# Fitting an antibody Fv to the Barwin domain of pro-hevein

The site on the Barwin domain of Hevea brasiliensis pro-hevein posed a mixed chemical problem. Its aspartates, asparagines and serines needed polar partners to replace the water lost on binding, while its aromatic and aliphatic side chains offered a surface for nonpolar packing.

Target sequence: GSASNVLATYHLYNSQDHGWDLNAASAYCSTWDANKPYSWRSKYGWTAFCGPVGAHGQSSCGKCLSVTNTGTGAKTTVRIVDQCSNGGLDLDVNVFRQLDTDGKGYERGHITVNYQFVDCGD

Starting Fv: VH: QVQLVQSGAEVKKPGASVKVSCKASGYTFTGYAIHWVRQAPGQGLEWMGRISMNSGYIKYAPRLQDRVTMTRDTSTSTVYMELSSLRSEDTAVYYCARNEHRQPLVYWGQGTTVTVSS VL: DVVMTQSPLSLPVTLGQPASISCKSSQSLQDYFGQSYLHWFQQRPGQSPRRLIYKASNRLSGVPDRFSGSGSGTDFTLKISRVEAEDVGVYYCMQDLKSPYTFGQGTRLEIK

This is the structural model for those sequences.
Amino acid sequence: GSASNVLATYHLYNSQDHGWDLNAASAYCSTWDANKPYSWRSKYGWTAFCGPVGAHGQSSCGKCLSVTNTGTGAKTTVRIVDQCSNGGLDLDVNVFRQLDTDGKGYERGHITVNYQFVDCGD
Amino acid sequence: QVQLVQSGAEVKKPGASVKVSCKASGYTFTGYAIHWVRQAPGQGLEWMGRISMNSGYIKYAPRLQDRVTMTRDTSTSTVYMELSSLRSEDTAVYYCARNEHRQPLVYWGQGTTVTVSS
Amino acid sequence: DVVMTQSPLSLPVTLGQPASISCKSSQSLQDYFGQSYLHWFQQRPGQSPRRLIYKASNRLSGVPDRFSGSGSGTDFTLKISRVEAEDVGVYYCMQDLKSPYTFGQGTRLEIK
């Protein structure tokens, strides 16, 4: 599934400093995915998911999204590790920064993205 | 409903060790870290550290890292905090606590009073 | 360590009147995007601490709306618009931006 013109905000997960440990980051999906190997947990940047297309909650945990900033065309793949309530995505701040190549998301506190569920390759 | 139930009060002499337990129920134990926080009589709260239930990764408060050990037993859903080389200033109520998703220290145990008397 | 300083340490208040508690941190508690990692707890006599406010201004579900938090960076305030008898206790601010997590000394609220 995919969605267009979706709100994306940011959240500080401190994923690297936490050793990509989902318990330490207090991530919603930690209940089911904390036992995944380091290579899985650190393969992609993290996001919370509450978008208009795709199941919310446990059934989307661990799935991957291709995310494109509609304002800049910047694109990256992320893993869903968490739940949010903004109706879109809540990207790890490092992922947000990577997509915010023109700095306008920093000024506003959000960006507009398109996303598509993709195979994580693992 | 999330519950954290701690072991009973302890009286210890200086130089001894104490091990406090925190039994969790009402949620998937391995899905959340447990924090320990203590409170000396008439004093404020001091964060002691955090243990991840899954990986066993621990972050100790630097002031206590030489004397505190945190462990968990996933088969009994129980977390332990052991404090060694006790001093009178370690007299405190010891709490275990758990975060909620994105919200720190939402669920707290009832507290365990440890008295160190010389 | 980030030092958290509360004032006043003792706060006698008349029932129905407002109360205000200050918390100052020795370092900014803001992340790159301006969210402040400052939280407020209430500890009623004989009870475990209870979380009231997270990230400076967000009330936890079930916390009465007479409690509000404000501030950013290094200066934060907890306000109770109309103090009730059940509000007696000690109030703590805490930061979790940097390890170790640290608490303020506490503010004891009492009815005079």
């Amino acid at each position: 599934g995919s969605a267009s013109n979706v709100l994306a905000t940011y959240h500080l997960y401190n994923s690297q400093d936490h050793g990509w440990d989902l318990n330490a980051a207090s991530a919603y999906c930690s209940t089911w995915d904390a036992n995944k190997p380091y290579s899985w947990r650190s393969k992609y940047g993290w996001t919370a998911f509450c978008g208009p297309v795709g199941a919310h909650g446990q059934s989307s945990c661990g799935k991957c999204l291709s995310v494109t900033n509609t304002g800049t065309g910047a694109k990256t793949t992320v893993r869903i590790v968490d739940q949010c309530s903004n109706g879109g995505l809540d990207l790890d701040v490092n992922v947000f920064r990577q997509l915010d190549t023109d700095g306008k998301g920093y000024e506003r506190g959000h960006i507009t993205v398109n996303y598509q569920f993709v195979d994580c390759g693992d | 409903q999330v519950q954290l139930v701690q072991s009973g009060a302890e009286v210890k002499k200086p130089g001894a060790s104490v091990k406090v337990s925190c039994k969790a129920s009402g949620y998937t134990f391995t899905g959340y870290a447990i924090h320990w926080v203590r409170q000396a009589p008439g004093q404020g709260l001091e964060w002691m550290g955090r243990i991840s239930m899954n990986s066993g990764y621990i972050k100790y408060a630097p002031r206590l890292q030489d004397r505190v050990t945190m462990t968990r037993d996933t088969s009994t859903s129980t977390v332990y905090m052991e404090l060694s080389s006790l001093r009178s200033e370690d007299t405190a109520v010891y709490y275990c606590a758990r975060n909620e998703h994105r919200q720190p220290l939402v669920y707290w145990g009832q507290g365990t009073t440890v008295t160190v008397s010389s | 360590d980030v030092v958290m300083t509360q004032s006043p340490l003792s706060l006698p208040v008349t029932l129905g009147q407002p109360a205000s508690i200050s918390c100052k941190s020795s370092q900014s508690l803001q992340d790159y995007f301006g969210q402040s990692y400052l939280h407020w707890f209430q500890q009623r006599p004989g009870q475990s601490p209870r979380r009231l406010i997270y990230k400076a201004s967000n009330r936890l579900s079930g916390v009465p709306d007479r409690f509000s938090g404000s501030g950013s960076g290094t200066d934060f305030t907890l306000k109770i618009s109309r103090v009730e008898a059940e509000d007696v206790g000690v109030y703590y601010c805490m930061q979790d931006l940097k390890s170790p997590y640290t608490f303020g000394q506490g503010t004891r609220l009492e009815i005079k």

Numbering ran sequentially along each chain, and binder residues are marked heavy or light. All structures and binding outcomes were computed, with no experiment behind them.

In the starting model, CDR-H1 and CDR-H2 gathered around target N23, and heavy R102 in CDR-H3 formed salt bridges with target D82 and D90. CDR-L1 covered a largely hydrophobic patch that included target Y10, F96 and Y106. This design was the first reference, meaning the best design so far, on which each round was built.

## Round 1: heavy N54K

The predicted interface for heavy N54K was worse than that of the reference. The CDR-H2 asparagine had rested against target A34 and N35. A longer, charged lysine may have fitted poorly there, but the variant had no reliable pose, and it was dropped.

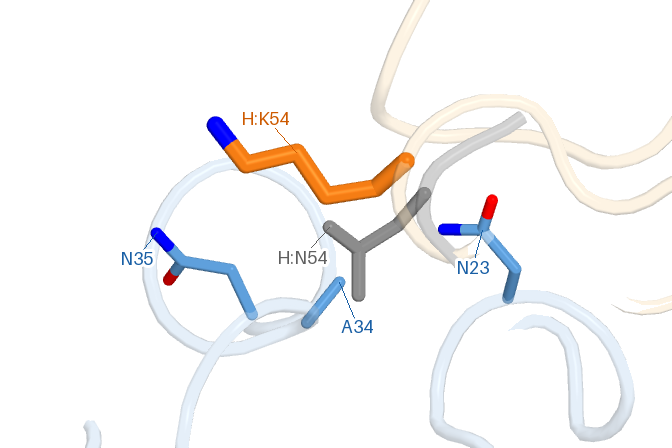
Heavy N54K near target N23, A34 and N35, with the old side chain gray, the new one orange and target residues blue. These views use one predicted model apiece and draw its polar contacts as dashes; the description keeps to bonds found in a majority of the models.

## Round 2: heavy S52H

The heavy S52H variant was compared with the reference, and its modelled binding was judged worse. This CDR-H2 serine had hydrogen-bonded to target D21 while lying against target N23. Histidine could not be placed with confidence, possibly because its ring needed more room. Serine stayed.

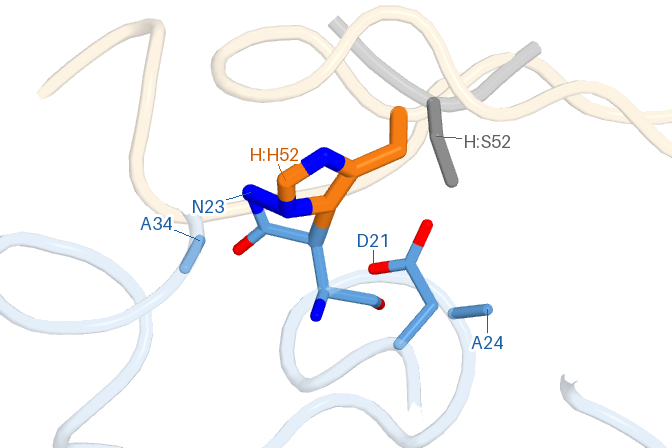
Heavy S52H with target D21, N23, A24 and A34.

## Round 3: heavy Y32F

With heavy Y32F, interaction with the target was predicted to be favoured. The CDR-H1 tyrosine had only grazed target N23 and T31, and phenylalanine, lacking the hydroxyl, grazed N23 alone. These faint contacts did not explain the gain. The variant became the reference.

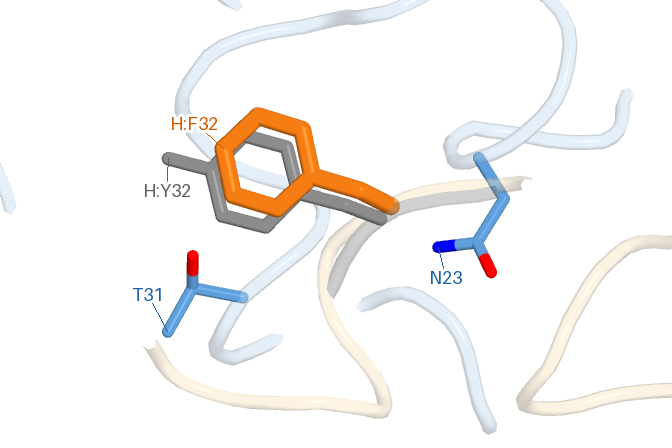
Heavy Y32F beside target N23 and T31.

## Round 4: heavy M53P

Heavy M53P was expected to make the Fv a weaker binder than the reference. The methionine backbone in CDR-H2 had hydrogen-bonded to target N23, which proline scarcely reached. Proline restricts the backbone and has no amide hydrogen, which may have cost that bond in this version of the loop. Heavy Y57 gained packing against target D21, but the reference stood.

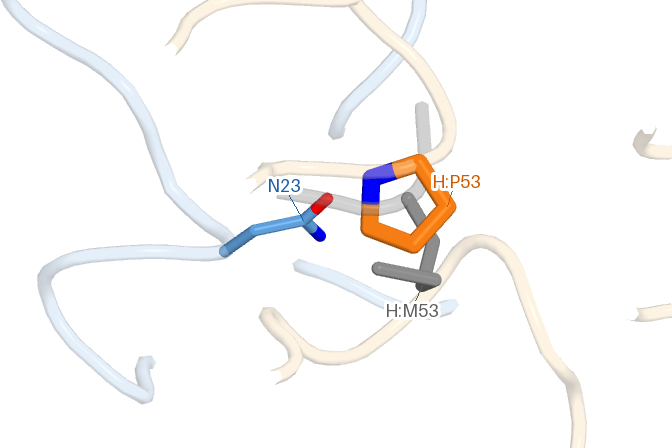
Heavy M53P beside target N23.

## Round 5: heavy N54Q and S55Y

With heavy N54Q and S55Y, predicted recognition of the target was far poorer than in the reference. Heavy N54 had hydrogen-bonded to the backbone of target A34, and heavy S55 to target D21. Enlarging both CDR-H2 residues may have disrupted these short-range bonds. No dependable pose emerged, and the pair was discarded without either being singled out.

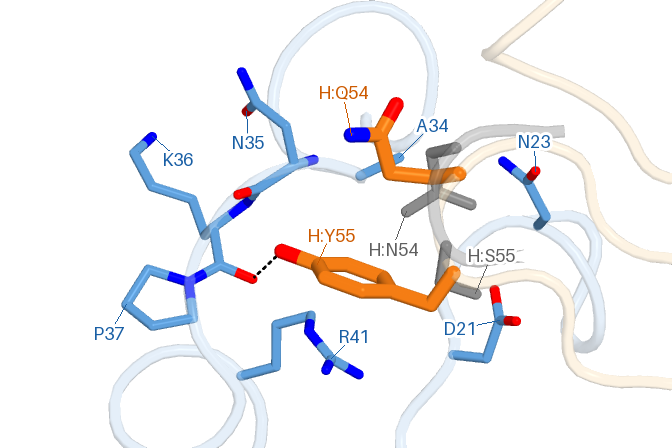
Heavy N54Q and S55Y among target residues including D21, N23, A34 and N35.

## Round 6: heavy F32Y and light D31E

The computed interface for heavy F32Y with light D31E was worse than that of the reference. Heavy F32 had brushed target N23, and light D31 in CDR-L1 had brushed target L12. The pair undid round 3 and lengthened an acidic side chain, but the uncertain pose offered no explanation. Neither replacement was kept.

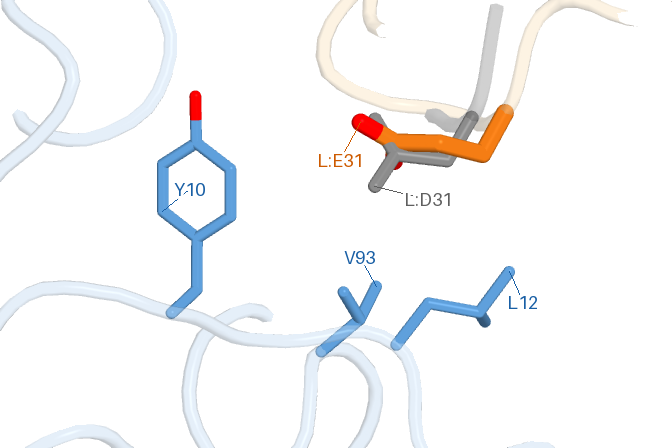
Light D31E with target Y10, L12 and V93.

## Round 7: heavy A33N and light Y37A

Set against the reference, heavy A33N with light Y37A was judged far worse in modelled binding. Heavy A33 in CDR-H1 had packed against target N23, and light Y37 in CDR-L1 against target L12. Crowding at the first position or loss of the ring at the second could have been responsible. The pose was unresolved, and both were rejected.

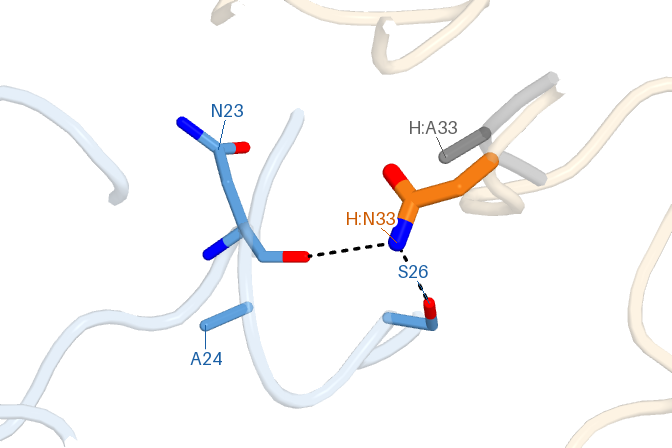
Heavy A33N near target N23, A24 and S26, with the old binder laid onto the new pose.

## Round 8: heavy F29S and M53P

With heavy F29S and M53P together, the predicted interaction was favoured. Heavy F29 in CDR-H1 had made no lasting target contact, whereas serine lightly touched target T31. Heavy P53 packed against target N23 in place of the old backbone bond. Heavy N54 gained backbone and side-chain hydrogen bonds to that same asparagine, and heavy F32 settled against target S26. In exchange, heavy T28 lost target T31, and heavy T30 and A33 lost target N23.

Since proline alone had fared worse in round 4, the smaller residue at heavy 29 probably let the loops rearrange to accommodate it. Serine was never tried alone. Both replacements entered the reference.

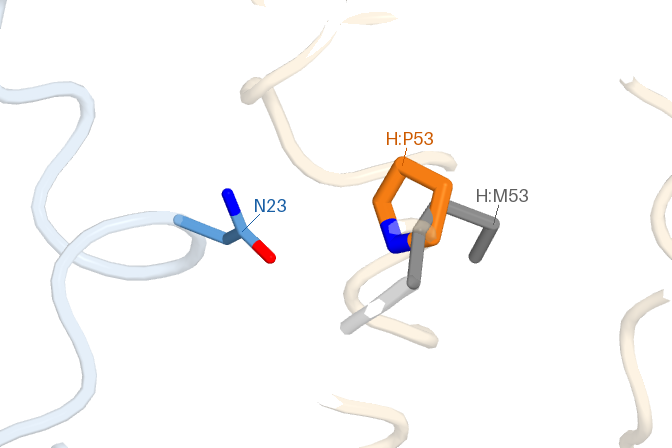
Heavy M53P with target N23.

## Round 9: heavy V106A and light L60A

Heavy V106A with light L60A probably weakened predicted binding relative to the reference. Neither position, in CDR-H3 and CDR-L2 respectively, touched the target consistently before or after. Heavy R102 lost its hydrogen bond to target H11, although heavy T30, heavy Y57 and light D31 gained contacts. Any effect of trimming these side chains was presumably indirect, and the pair was set aside.

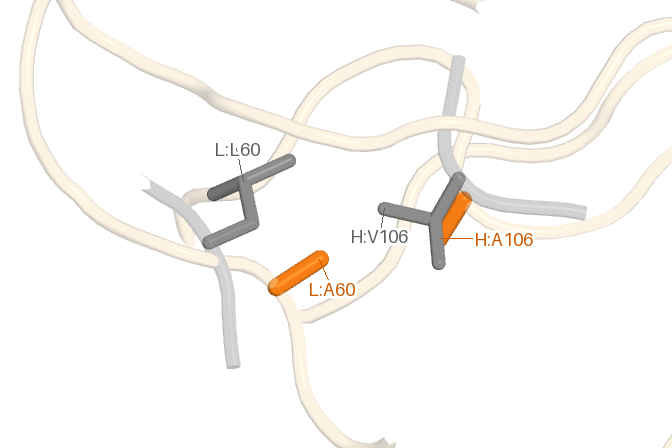
Heavy V106A and light L60A, with no target residue close enough to draw.

## Round 10: heavy P104T

In the heavy P104T variant, modelled recognition improved over the reference. Neither residue at this CDR-H3 position held a stable target contact, and light Y32 lost its packing against target V93, so the contacts did not account for the result. Removing proline may have relaxed the loop carrying heavy R102. Threonine was carried forward.

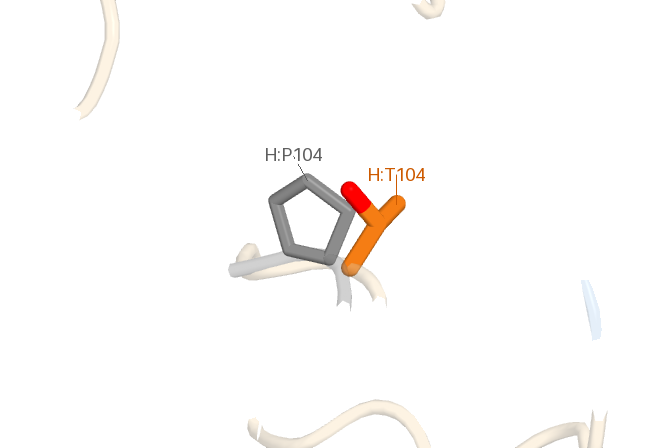
Heavy P104T, with no target residue near enough to show.

## Round 11: heavy F32E and light Y32R

The predicted interface for heavy F32E with light Y32R was far worse than that of the reference. Heavy F32 had lain against target S26, and light Y32 in CDR-L1 against target R97 and Y106. Exchanging both rings for charges plausibly sacrificed packing, and the arginine may have been repelled by target R97. No trustworthy pose was available to check this, and both rings stayed.

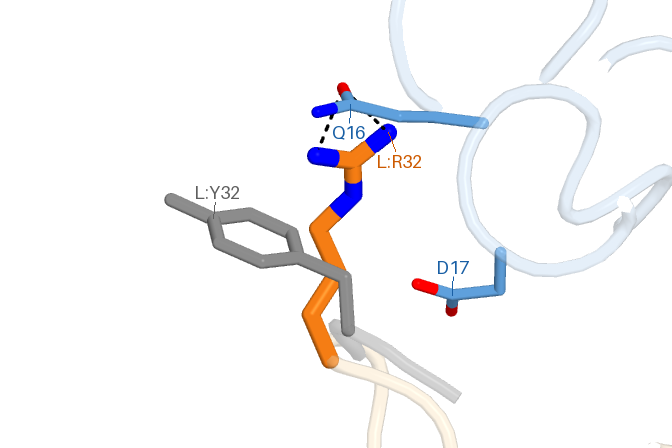
Light Y32R near target Q16 and D17, with the old binder laid onto the new pose.

## Round 12: heavy G31N and P53T

The heavy G31N and P53T variant was judged worse than the reference in computed binding. In CDR-H1, heavy N31 kept glycine's backbone bond to target N23 and bonded to the backbone of target S30 and T31. However, heavy T53 only skimmed target N23, and heavy N54 left it for target N35. The looser hold on target N23 may have outweighed the new bonds. The pair was dropped.

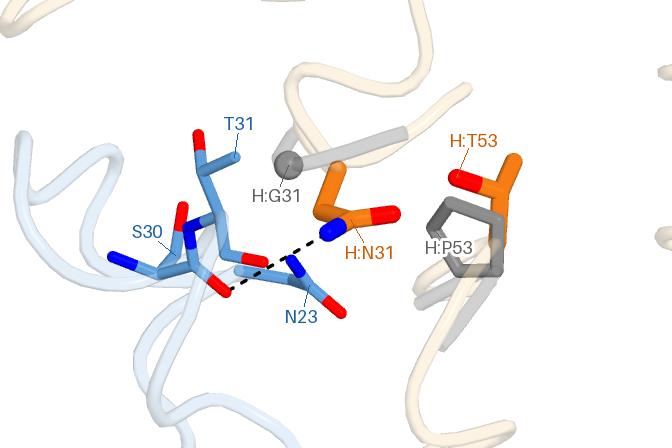
Heavy G31N and P53T with target N23, S30 and T31.

## Round 13: heavy F32Y

With heavy F32Y, the predicted interaction was essentially unaffected. Either ring packed against target S26, and light F33 gained a backbone hydrogen bond to target Y10. The preference seen in round 3 therefore seemed to depend on the surrounding loops. The reference kept phenylalanine.

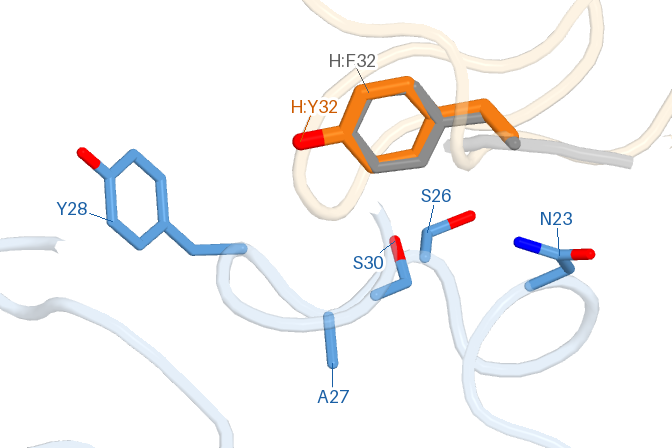
Heavy F32Y with target N23, S26, A27, Y28 and S30.

## Round 14: heavy N54L

Heavy N54L was expected to leave binding about as strong as in the reference. Leucine gave up the side-chain hydrogen bond to target N23 but kept the backbone one, added another to target N35, and packed against target T31 and A34. Heavy P53 lost its packing, while heavy R50 and light L97 gained contacts. These exchanges apparently balanced, and asparagine was retained.

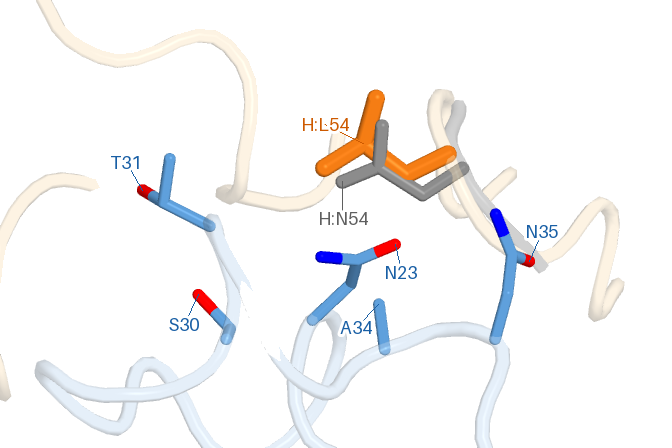
Heavy N54L with target N23, S30, T31, A34 and N35.

## Round 15: light L97Q

In the light L97Q variant, computed recognition was poorer than in the reference. The CDR-L3 leucine had hardly touched target L12 and N14, whereas glutamine bonded to N14 through its backbone. CDR-H2 also gained hydrogen bonds, but heavy G31 lost its bond to target S30, and heavy P53 and N54 lost contacts with target N23. Those distant losses may have dominated. Leucine stayed.

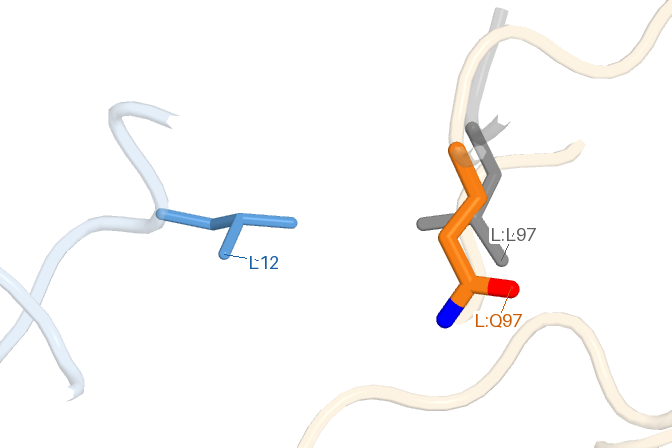
Light L97Q beside target L12.

## Round 16: heavy G31T and light Y32Q

The modelled interface for heavy G31T with light Y32Q was far worse than that of the reference. The glycine backbone had bonded to target N23 and S30, and the tyrosine had covered target R97 and Y106. Branched threonine may have hindered that close approach, or glutamine may have been a poor substitute for the ring. The pose remained uncertain, and neither was adopted.

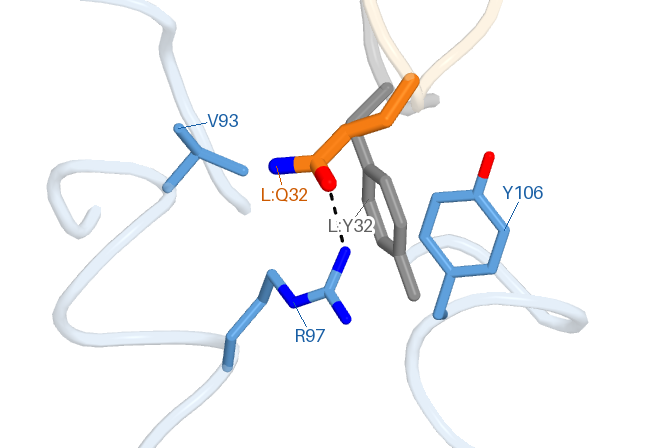
Light Y32Q with target V93, R97 and Y106.

## The resulting design: heavy F29S, Y32F, M53P and P104T

The best design was the reference established in round 10. It was predicted to be far better than the start, with a confidently modelled interface.

Final Fv: VH: QVQLVQSGAEVKKPGASVKVSCKASGYTSTGFAIHWVRQAPGQGLEWMGRISPNSGYIKYAPRLQDRVTMTRDTSTSTVYMELSSLRSEDTAVYYCARNEHRQTLVYWGQGTTVTVSS VL: DVVMTQSPLSLPVTLGQPASISCKSSQSLQDYFGQSYLHWFQQRPGQSPRRLIYKASNRLSGVPDRFSGSGSGTDFTLKISRVEAEDVGVYYCMQDLKSPYTFGQGTRLEIK

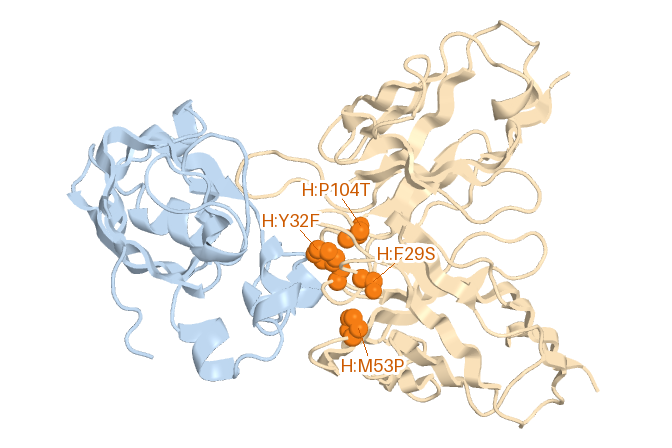
The whole final complex, with the target pale blue, the binder pale orange and side chains that differ from the start as orange spheres.

The predictions favoured a close fit around target D21 and N23. This came from glycine at heavy 31, small hydroxyl side chains at heavy 52 and 55, a ring at heavy 57, and proline at heavy 53 when accompanied by serine at heavy 29. In that setting, heavy 54 accepted asparagine or leucine, and heavy 32 accepted phenylalanine or tyrosine against target S26. Away from direct contact, threonine was preferred to proline at heavy 104.

In CDR-H3, heavy N99 and H101 supplied hydrogen bonds to target S26 and D82, and heavy R102 supplied positive charge for target D82 and D90, although no alternatives were tried at these positions. Aromatic side chains at light 32, 33 and 37 covered the hydrophobic patch.

The predictions disfavoured histidine at heavy 52, lysine at heavy 54 and glutamine at light 97. On the weaker evidence of paired replacements, they also argued against enlarging heavy 31, 33 or 55 and against removing interface rings. Variants that added hydrogen bonds still fared worse when the existing fit around target N23 was disturbed without enough compensation.